The target is an IrrE N-terminal-like domain-containing protein from Bacillales, possibly just one domain of it. Its binding site combines a loop, the neighbouring strands and several helices, and the binder is a helical miniprotein of 72 residues.

Target sequence: MLMRMEKLMLAYPELIYIEDPNMPKMLGGYIEGRVITLNKNKSLYEKYSILAEEIGHHETSYGDILDTSNMRDWKVELVARRWSYKKLVSFDDLIYCYKHHLTTIEDTCTFLEIPPDILKTSLDYYLSHYGLYIDYKGYKIMFDPLNIERIY

Starting binder: NKDIDEIIKEIFEDVGLSKAMFYLKYFIRDLERELKLYEFYYDDDDDEIIADLKRILEDLKELLEALEEELR

In silico complex, binder last:
């Protein structure tokens, strides 16, 4: 019933969400203070992905990372992006797709409610961060190409 | 690989100058964030992209400063 984007907004009720119909196509959205402005002309899946990215900047600047003043600029951005990709493409969701035979990129993206380029980017970040695979809840999750195997 | 003229045309199309400058500010921030990720994931094949991004950022920041001076 609720889309993933709506569930994410409900998890952050302290934020104000606005859609701007006049935003240039090269700009997906931004956050200023507690106000997230999304490009109204983006698809629903694109807007959800942009929302997660903006909330990621909010969370890693004001929430779980208290002392960002000593971090290098790229590390600050990397932490924010990692937050968003973990929200958009969780390991539990990837296992669900495997177990329910959602094995094509199209089926996976429809379940996750994200564009295919976001899935690819998320897996590239996982590959860079964790290496070729991770063992998680009795599964081996491989990131290039995406593949899940049960560990016995 | 958008050039700066195309970026300016897209940002300033059919909007007022103050609003266009506001969008330009956030577009610059987005590009800076992308550059930081290229810094972390550096690959020799990315040298041209990184150089282009730095050039575009420098030009856009100079444009924003010039426009802000004009509005004072």
């Amino acid at each position: 019933m609720l889309m993933r984007m709506e569930k994410l907004m409900l998890a952050y009720p302290e934020l104000i969400y606005i859609e701007d119909p006049n935003m240039p196509k090269m700009l997906g959205g931004y956050i200023e203070g507690r106000v997230i402005t999304l490009n109204k002309n983006k698809s629903l899946y694109e807007k959800y992905s942009i929302l997660a990215e903006e909330i990621g900047h909010h969370e890693t600047s004001y929430g779980d990372i208290l002392d960002t003043s000593n971090m290098r600029d790229w590390k600050v951005e990397l932490v924010a992006r990692r937050w968003s990709y973990k929200k958009l493409v969780s390991f539990d969701d990837l296992i669900y797709c495997y177990k329910h035979h959602l094995t094509t990129i199209e089926d996976t993206c429809t379940f996750l409610e994200i564009p295919p380029d976001i899935l690819k980017t998320s897996l590239d970040y996982y590959l860079s961060h964790y290496g070729l695979y991770i063992d998680y809840k009795g599964y081996k999750i491989m990131f290039d190409p995406l593949n899940i195997e049960r560990i016995y | 690989n958008k050039d700066i003229d195309e970026i300016i045309k897209e940002i300033f199309e059919d909007v007022g100058l103050s609003k266009a400058m506001f969008y330009l500010k956030y577009f610059i921030r987005d590009l800076e964030r992308e550059l930081k990720l290229y810094e972390f994931y550096y690959d020799d094949d990315d040298d041209e992209i990184i150089a282009d991004l730095k050039r575009i950022l420098e030009d856009l920041k100079e444009l924003l400063e010039a426009l802000e001076e004009e509005l004072r």

All structures here are computed, and so is every verdict on whether an edit strengthens, weakens or preserves binding; nothing is measured.

At the start, the binder's first helix touches the target's loop around P24 to M26. Its second helix runs from that loop and the strand residues Y30 and E32 across to the target's helices near W74, L78 and S128. Each mutant is made from the best design so far, the incumbent, and compared with it. Edited positions always belong to the binder.

The first mutant changes D to E at position 3, which is predicted to be harmless. Neither acid makes a lasting contact with the target from this binder loop, so the extra methylene has little to act on. The starting design remains the incumbent.

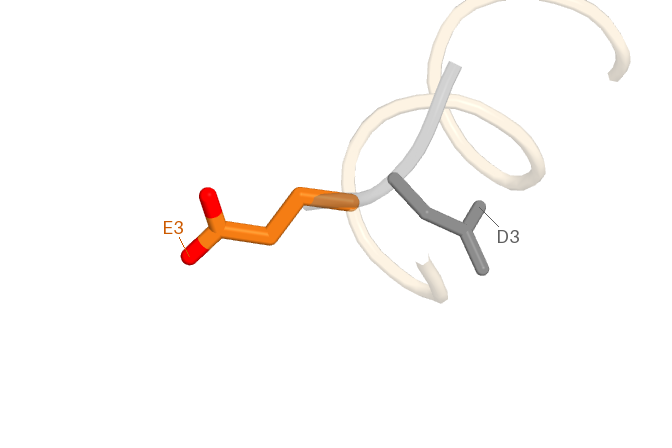
D to E at position 3, with no target residue near enough to draw; in all close-ups the old side chain is gray, the new one orange and the target's residues blue. These views use one predicted model apiece and draw its polar contacts as dashes; only those that persist from model to model count as bonds in the text.

Changing K to R at position 19 and Y to M at position 23 is predicted to be very harmful. The binder's K19 only grazes the target's D20, whereas Y23 hydrogen-bonds to it and lies against N22, M23, P24 and L27. Methionine has neither the ring nor the hydroxyl, making it the likelier culprit, but the mutant has no reliable modelled pose in which to check.

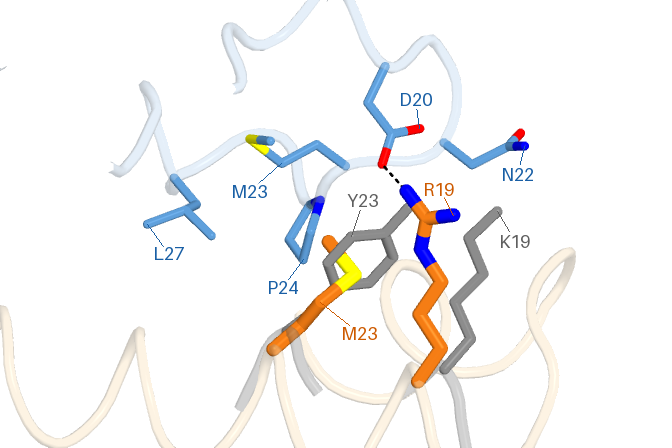
Y to M at position 23 and K to R at position 19, with the target's D20, N22, M23, P24 and L27.

Next come K to I at position 36 and Y to I at position 41, a pair predicted to be very helpful. The lysine's salt bridge to the target's D73 goes, and I36 settles against W74, E77 and L78. I41 trades the tyrosine's contact with L78 for the target's D124 and Y125, and its backbone hydrogen-bonds to S128.

Nearby, the binder's L37 moves from E77 to Y85, and F40 leaves W74 while gaining Y125 and S128. Compact hydrophobic side chains seem to let this end of the helix seat better, though the credit cannot be divided. Both edits enter the incumbent.

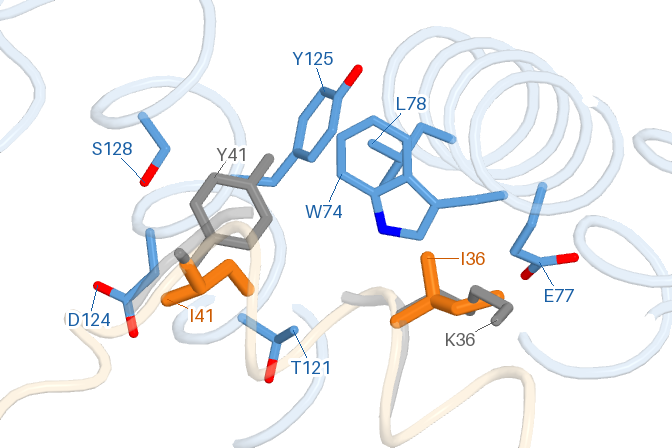
Y to I at position 41 and K to I at position 36, with the old binder overlaid on the new pose and the target's W74, E77, L78, D124, Y125 and S128 among the residues drawn.

At the same sites, I to L at position 36 with I to T at position 41 is predicted to be harmful. L36 touches the target's D73 and W74 instead of reaching E77 and L78, and the smaller, more polar T41 loses its hold altogether. Shape may matter at one site and hydrophobic bulk at the other. The isoleucines stay.

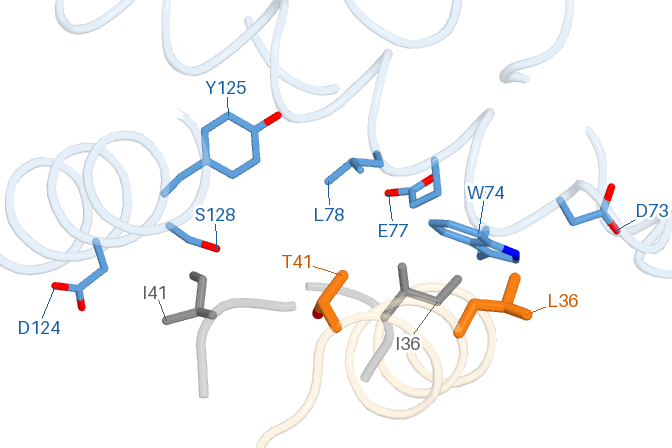
I to L at position 36 and I to T at position 41, near the target's D73, W74, E77, L78, D124, Y125 and S128.

For E to Q at position 10 plus Y to G at position 26, the prediction is severe harm. In the incumbent, E10 lies along the target's P24 to M26 and hydrogen-bonds to the backbone of K25, while Y26 covers L27 and Y30. Glycine removes that cover and tends to destabilize helices. This is a plausible cause, but the model cannot place the mutant with confidence.

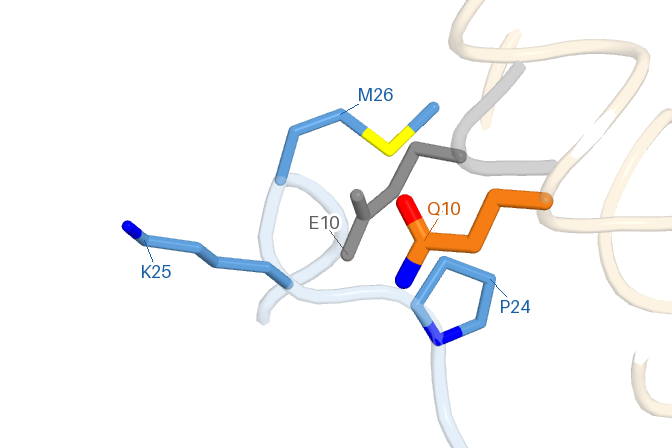
E to Q at position 10, beside the target's P24, K25 and M26.

A single edit, F to L at position 40, is predicted to be very harmful. The phenylalanine touches the target's L78, Y125, S128 and H129. Leucine keeps the first two and a backbone hydrogen bond to S128, but no longer fills the space against S128 and H129. The binder's distant E10 also loses some grip on the target's loop. A broad, flat ring appears to fit here better.

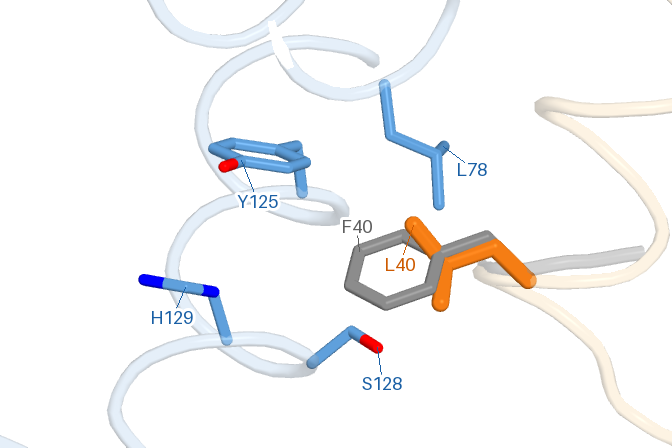
F to L at position 40, with the target's L78, Y125, S128 and H129.

Combining I to E at position 7 with I to W at position 36 is predicted to do great harm, and yields no trustworthy pose. The first edit puts a charge where isoleucine meets the target's M26. The second puts a double ring where isoleucine fits against W74, E77 and L78. Either could be responsible.

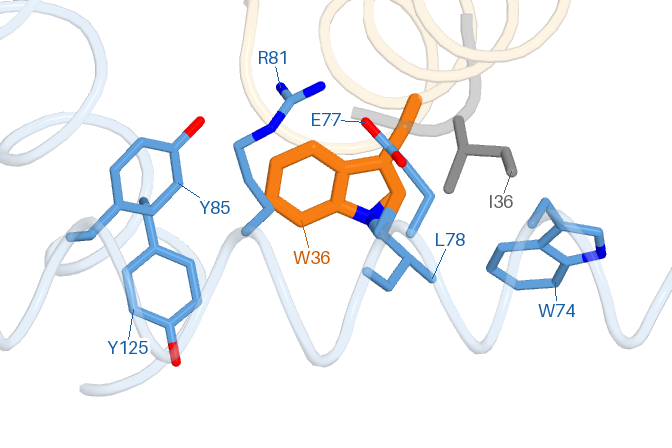
I to W at position 36, among the target's W74, E77, L78, R81, Y85 and Y125.

D to Q at position 30 is predicted to be helpful. The aspartate sits close to the target's E54, one negative charge beside another. Glutamine removes that pairing, hydrogen-bonds to the backbone of the target's M26 and G28, and rests against L27. The binder's Y23 and R29 gain backbone hydrogen bonds as well. Relief of repulsion and a longer polar reach probably both count, and Q30 joins the incumbent.

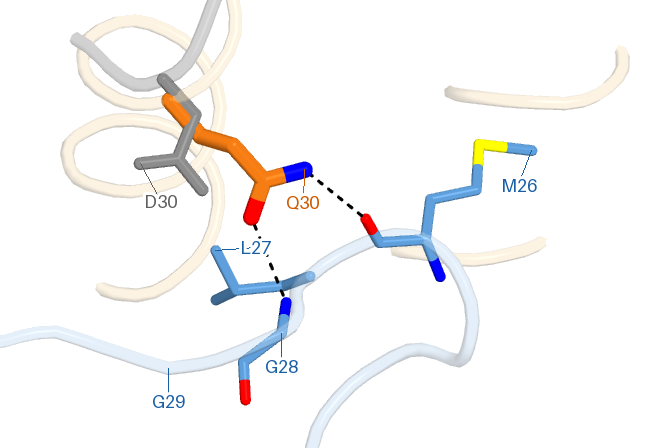
D to Q at position 30, beside the target's M26, L27, G28 and G29.

The mutant with F to W at position 40 and I to N at position 41 is predicted to be very harmful. W40 touches the target's W74 and L78, abandoning Y125, S128 and H129, and N41 finds no stable partner. The binder's I36 and L37 lose L78 and Y85 respectively. An oversized ring, a polar neighbour or both may unseat this end of the helix.

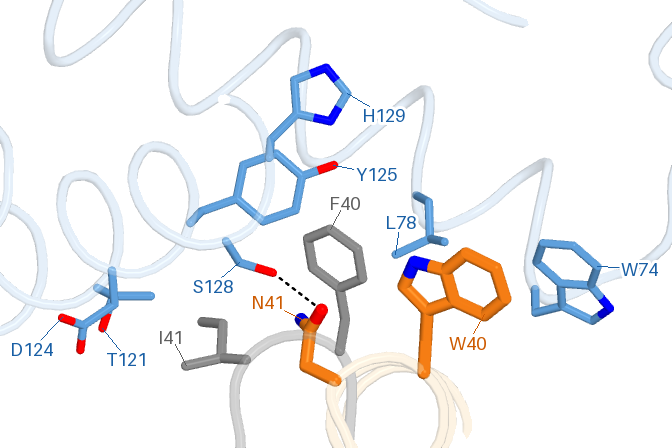
F to W at position 40 and I to N at position 41, with target residues including W74, L78, D124, Y125, S128 and H129.

E to Y at position 10, together with Y to M at position 26, is predicted to be harmless. Y10 gives up the glutamate's contacts with the target's P24 to M26 and merely brushes N22. The binder's M26 still covers the target's L27 and Y30, but drops a hydrogen bond to E32. The contacts don't explain why these losses cost so little. With no gain, the incumbent stands.

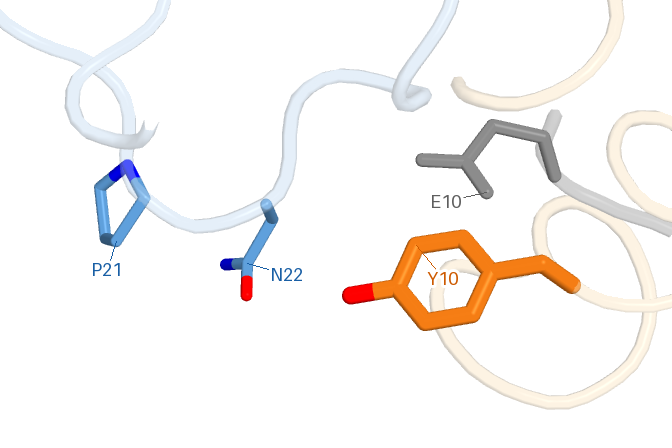
E to Y at position 10, with the old binder overlaid on the new pose and the target's P21 and N22 drawn.

Swapping Q to W at position 30 is predicted to be harmful. Tryptophan makes only glancing contact with the target's L27 and loses both hydrogen bonds to the backbone of M26 and G28. Bulk seems a poor substitute for a well-placed amide, so glutamine stays.

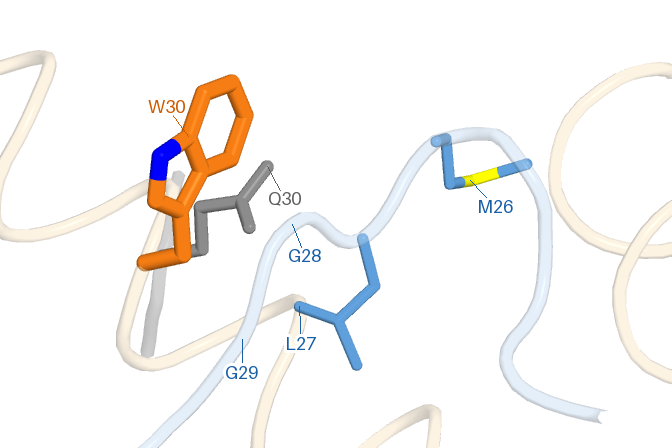
Q to W at position 30, next to the target's M26, L27, G28 and G29.

With F to Y at position 27 and Q to P at position 30, the predicted harm is large. Y27 touches the target's M26 just as phenylalanine does, but P30 keeps none of glutamine's contacts, and the binder's Y23 loses its hydrogen bond to D20. Proline in mid-helix is the natural suspect, since it also interrupts the helix's own hydrogen bonding.

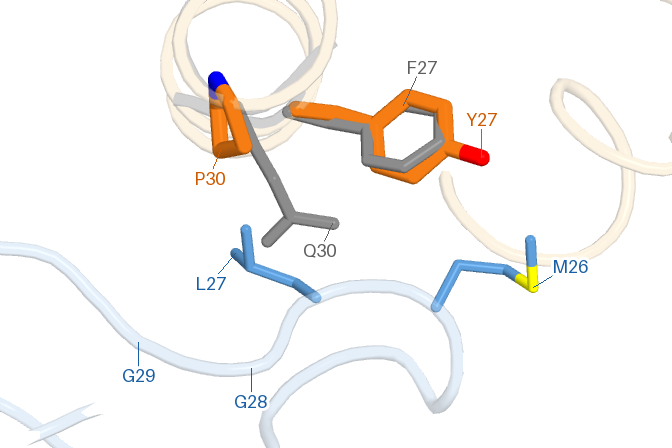
Q to P at position 30 and F to Y at position 27, with the target's M26, L27, G28 and G29.

Y to H at position 26 and E to P at position 48 are together predicted to be helpful. Histidine keeps the contacts with the target's L27 and Y30 and the hydrogen bond to E32. It also nestles against E32, as the binder's F22 now does, although R29 loses its hydrogen bond to the target's I31.

Position 48, in the third helix, has no lasting target contact before or after. The smaller ring may fit the strand better, or proline may act through the binder's fold; the pair cannot tell us. Both edits are carried forward.

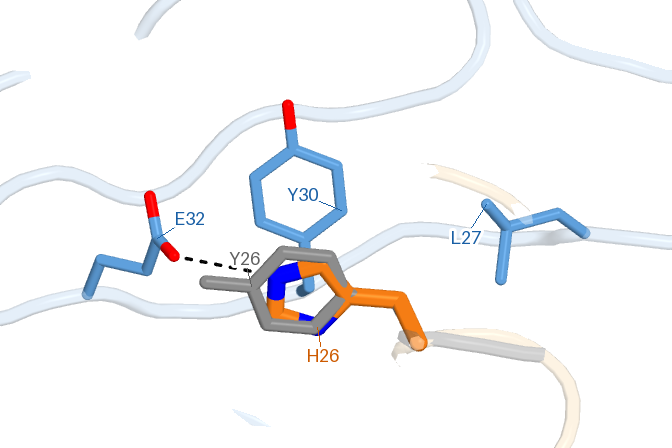
Y to H at position 26, with the target's L27, Y30 and E32.

Pairing Y to W at position 23 with R to Y at position 33 is predicted to be harmful. W23 still lies along the target's loop and adds Y30, but loses the hydrogen bond to D20. Y33 gains a hydrogen bond to the target's R72 while surrendering arginine's salt bridges to E54 and E77 and its hydrogen bond to H57. The new contacts apparently fail to repay those polar losses.

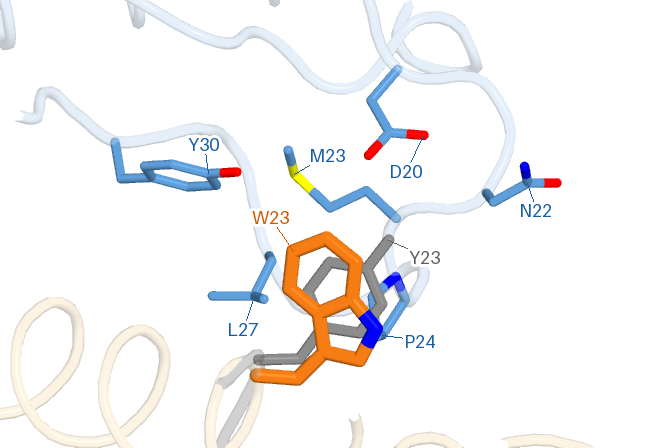
Y to W at position 23, with the target's D20, N22, M23, P24, L27 and Y30.

F to Y at position 40 is predicted to be harmless. Tyrosine preserves the contacts with the target's L78, Y125, S128 and H129, and adds a hydrogen bond to H129 that brings no clear gain. The shared six-membered ring seems to be what matters, and the incumbent keeps F40.

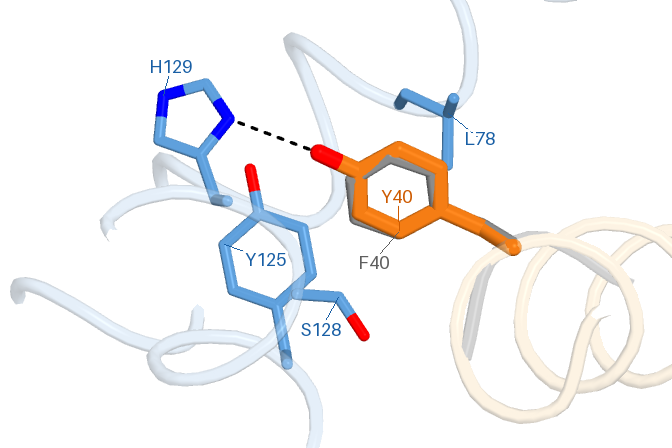
F to Y at position 40, among the target's L78, Y125, S128 and H129.

L to I at position 37 is also predicted to be harmless. Isoleucine stays against the target's R81 but loses Y85, suggesting that the latter contact contributes little. Leucine is retained.

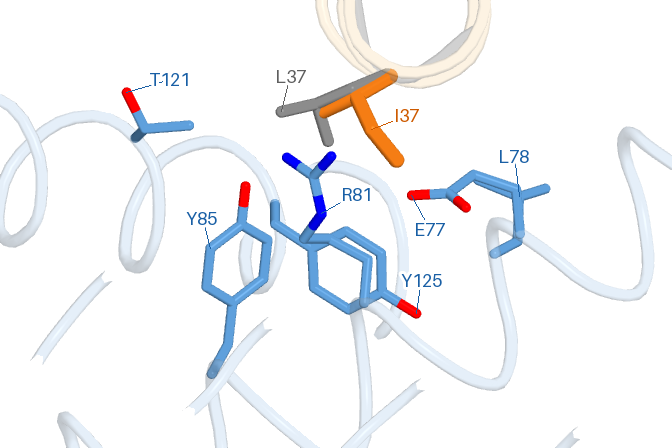
L to I at position 37, with target residues including R81 and Y85.

The best design overall is therefore the last incumbent, which is predicted to bind far better than the start and has a confidently modelled interface. It carries Y to H at position 26, D to Q at position 30, K to I at position 36, Y to I at position 41 and E to P at position 48.

Final binder: NKDIDEIIKEIFEDVGLSKAMFYLKHFIRQLERELILYEFIYDDDDDPIIADLKRILEDLKELLEALEEELR

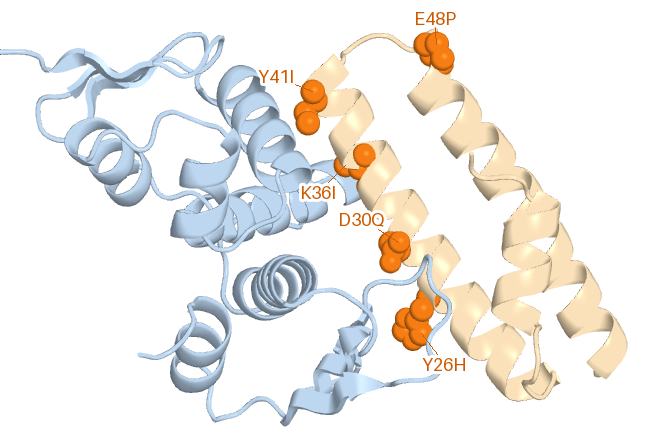
The final complex, with the target pale blue, the binder pale orange and the side chains that differ from the start as orange spheres.

For this target, the predictions favor a binder helix with a hydrophobic end and a polar middle. Against the target's helices, they favor isoleucines at binder positions 36 and 41, leucine or isoleucine at 37, and phenylalanine or tyrosine at 40. In the middle, they favor glutamine at 30 to bond with the target's loop backbone. Arginine at 33 facing the target's E54 and E77, and tyrosine at 23 reaching its D20, also look worth keeping, though neither was changed alone. Position 26 appears to need a side chain covering the target's L27 and Y30, with histidine in the best design.

The clearest things to avoid are leucine at position 40 and aspartate or tryptophan at 30. On the weaker evidence of paired edits, the predictions also disfavor glycine at 26, proline at 30, tryptophan at 36 or 40, and small polar residues at 41.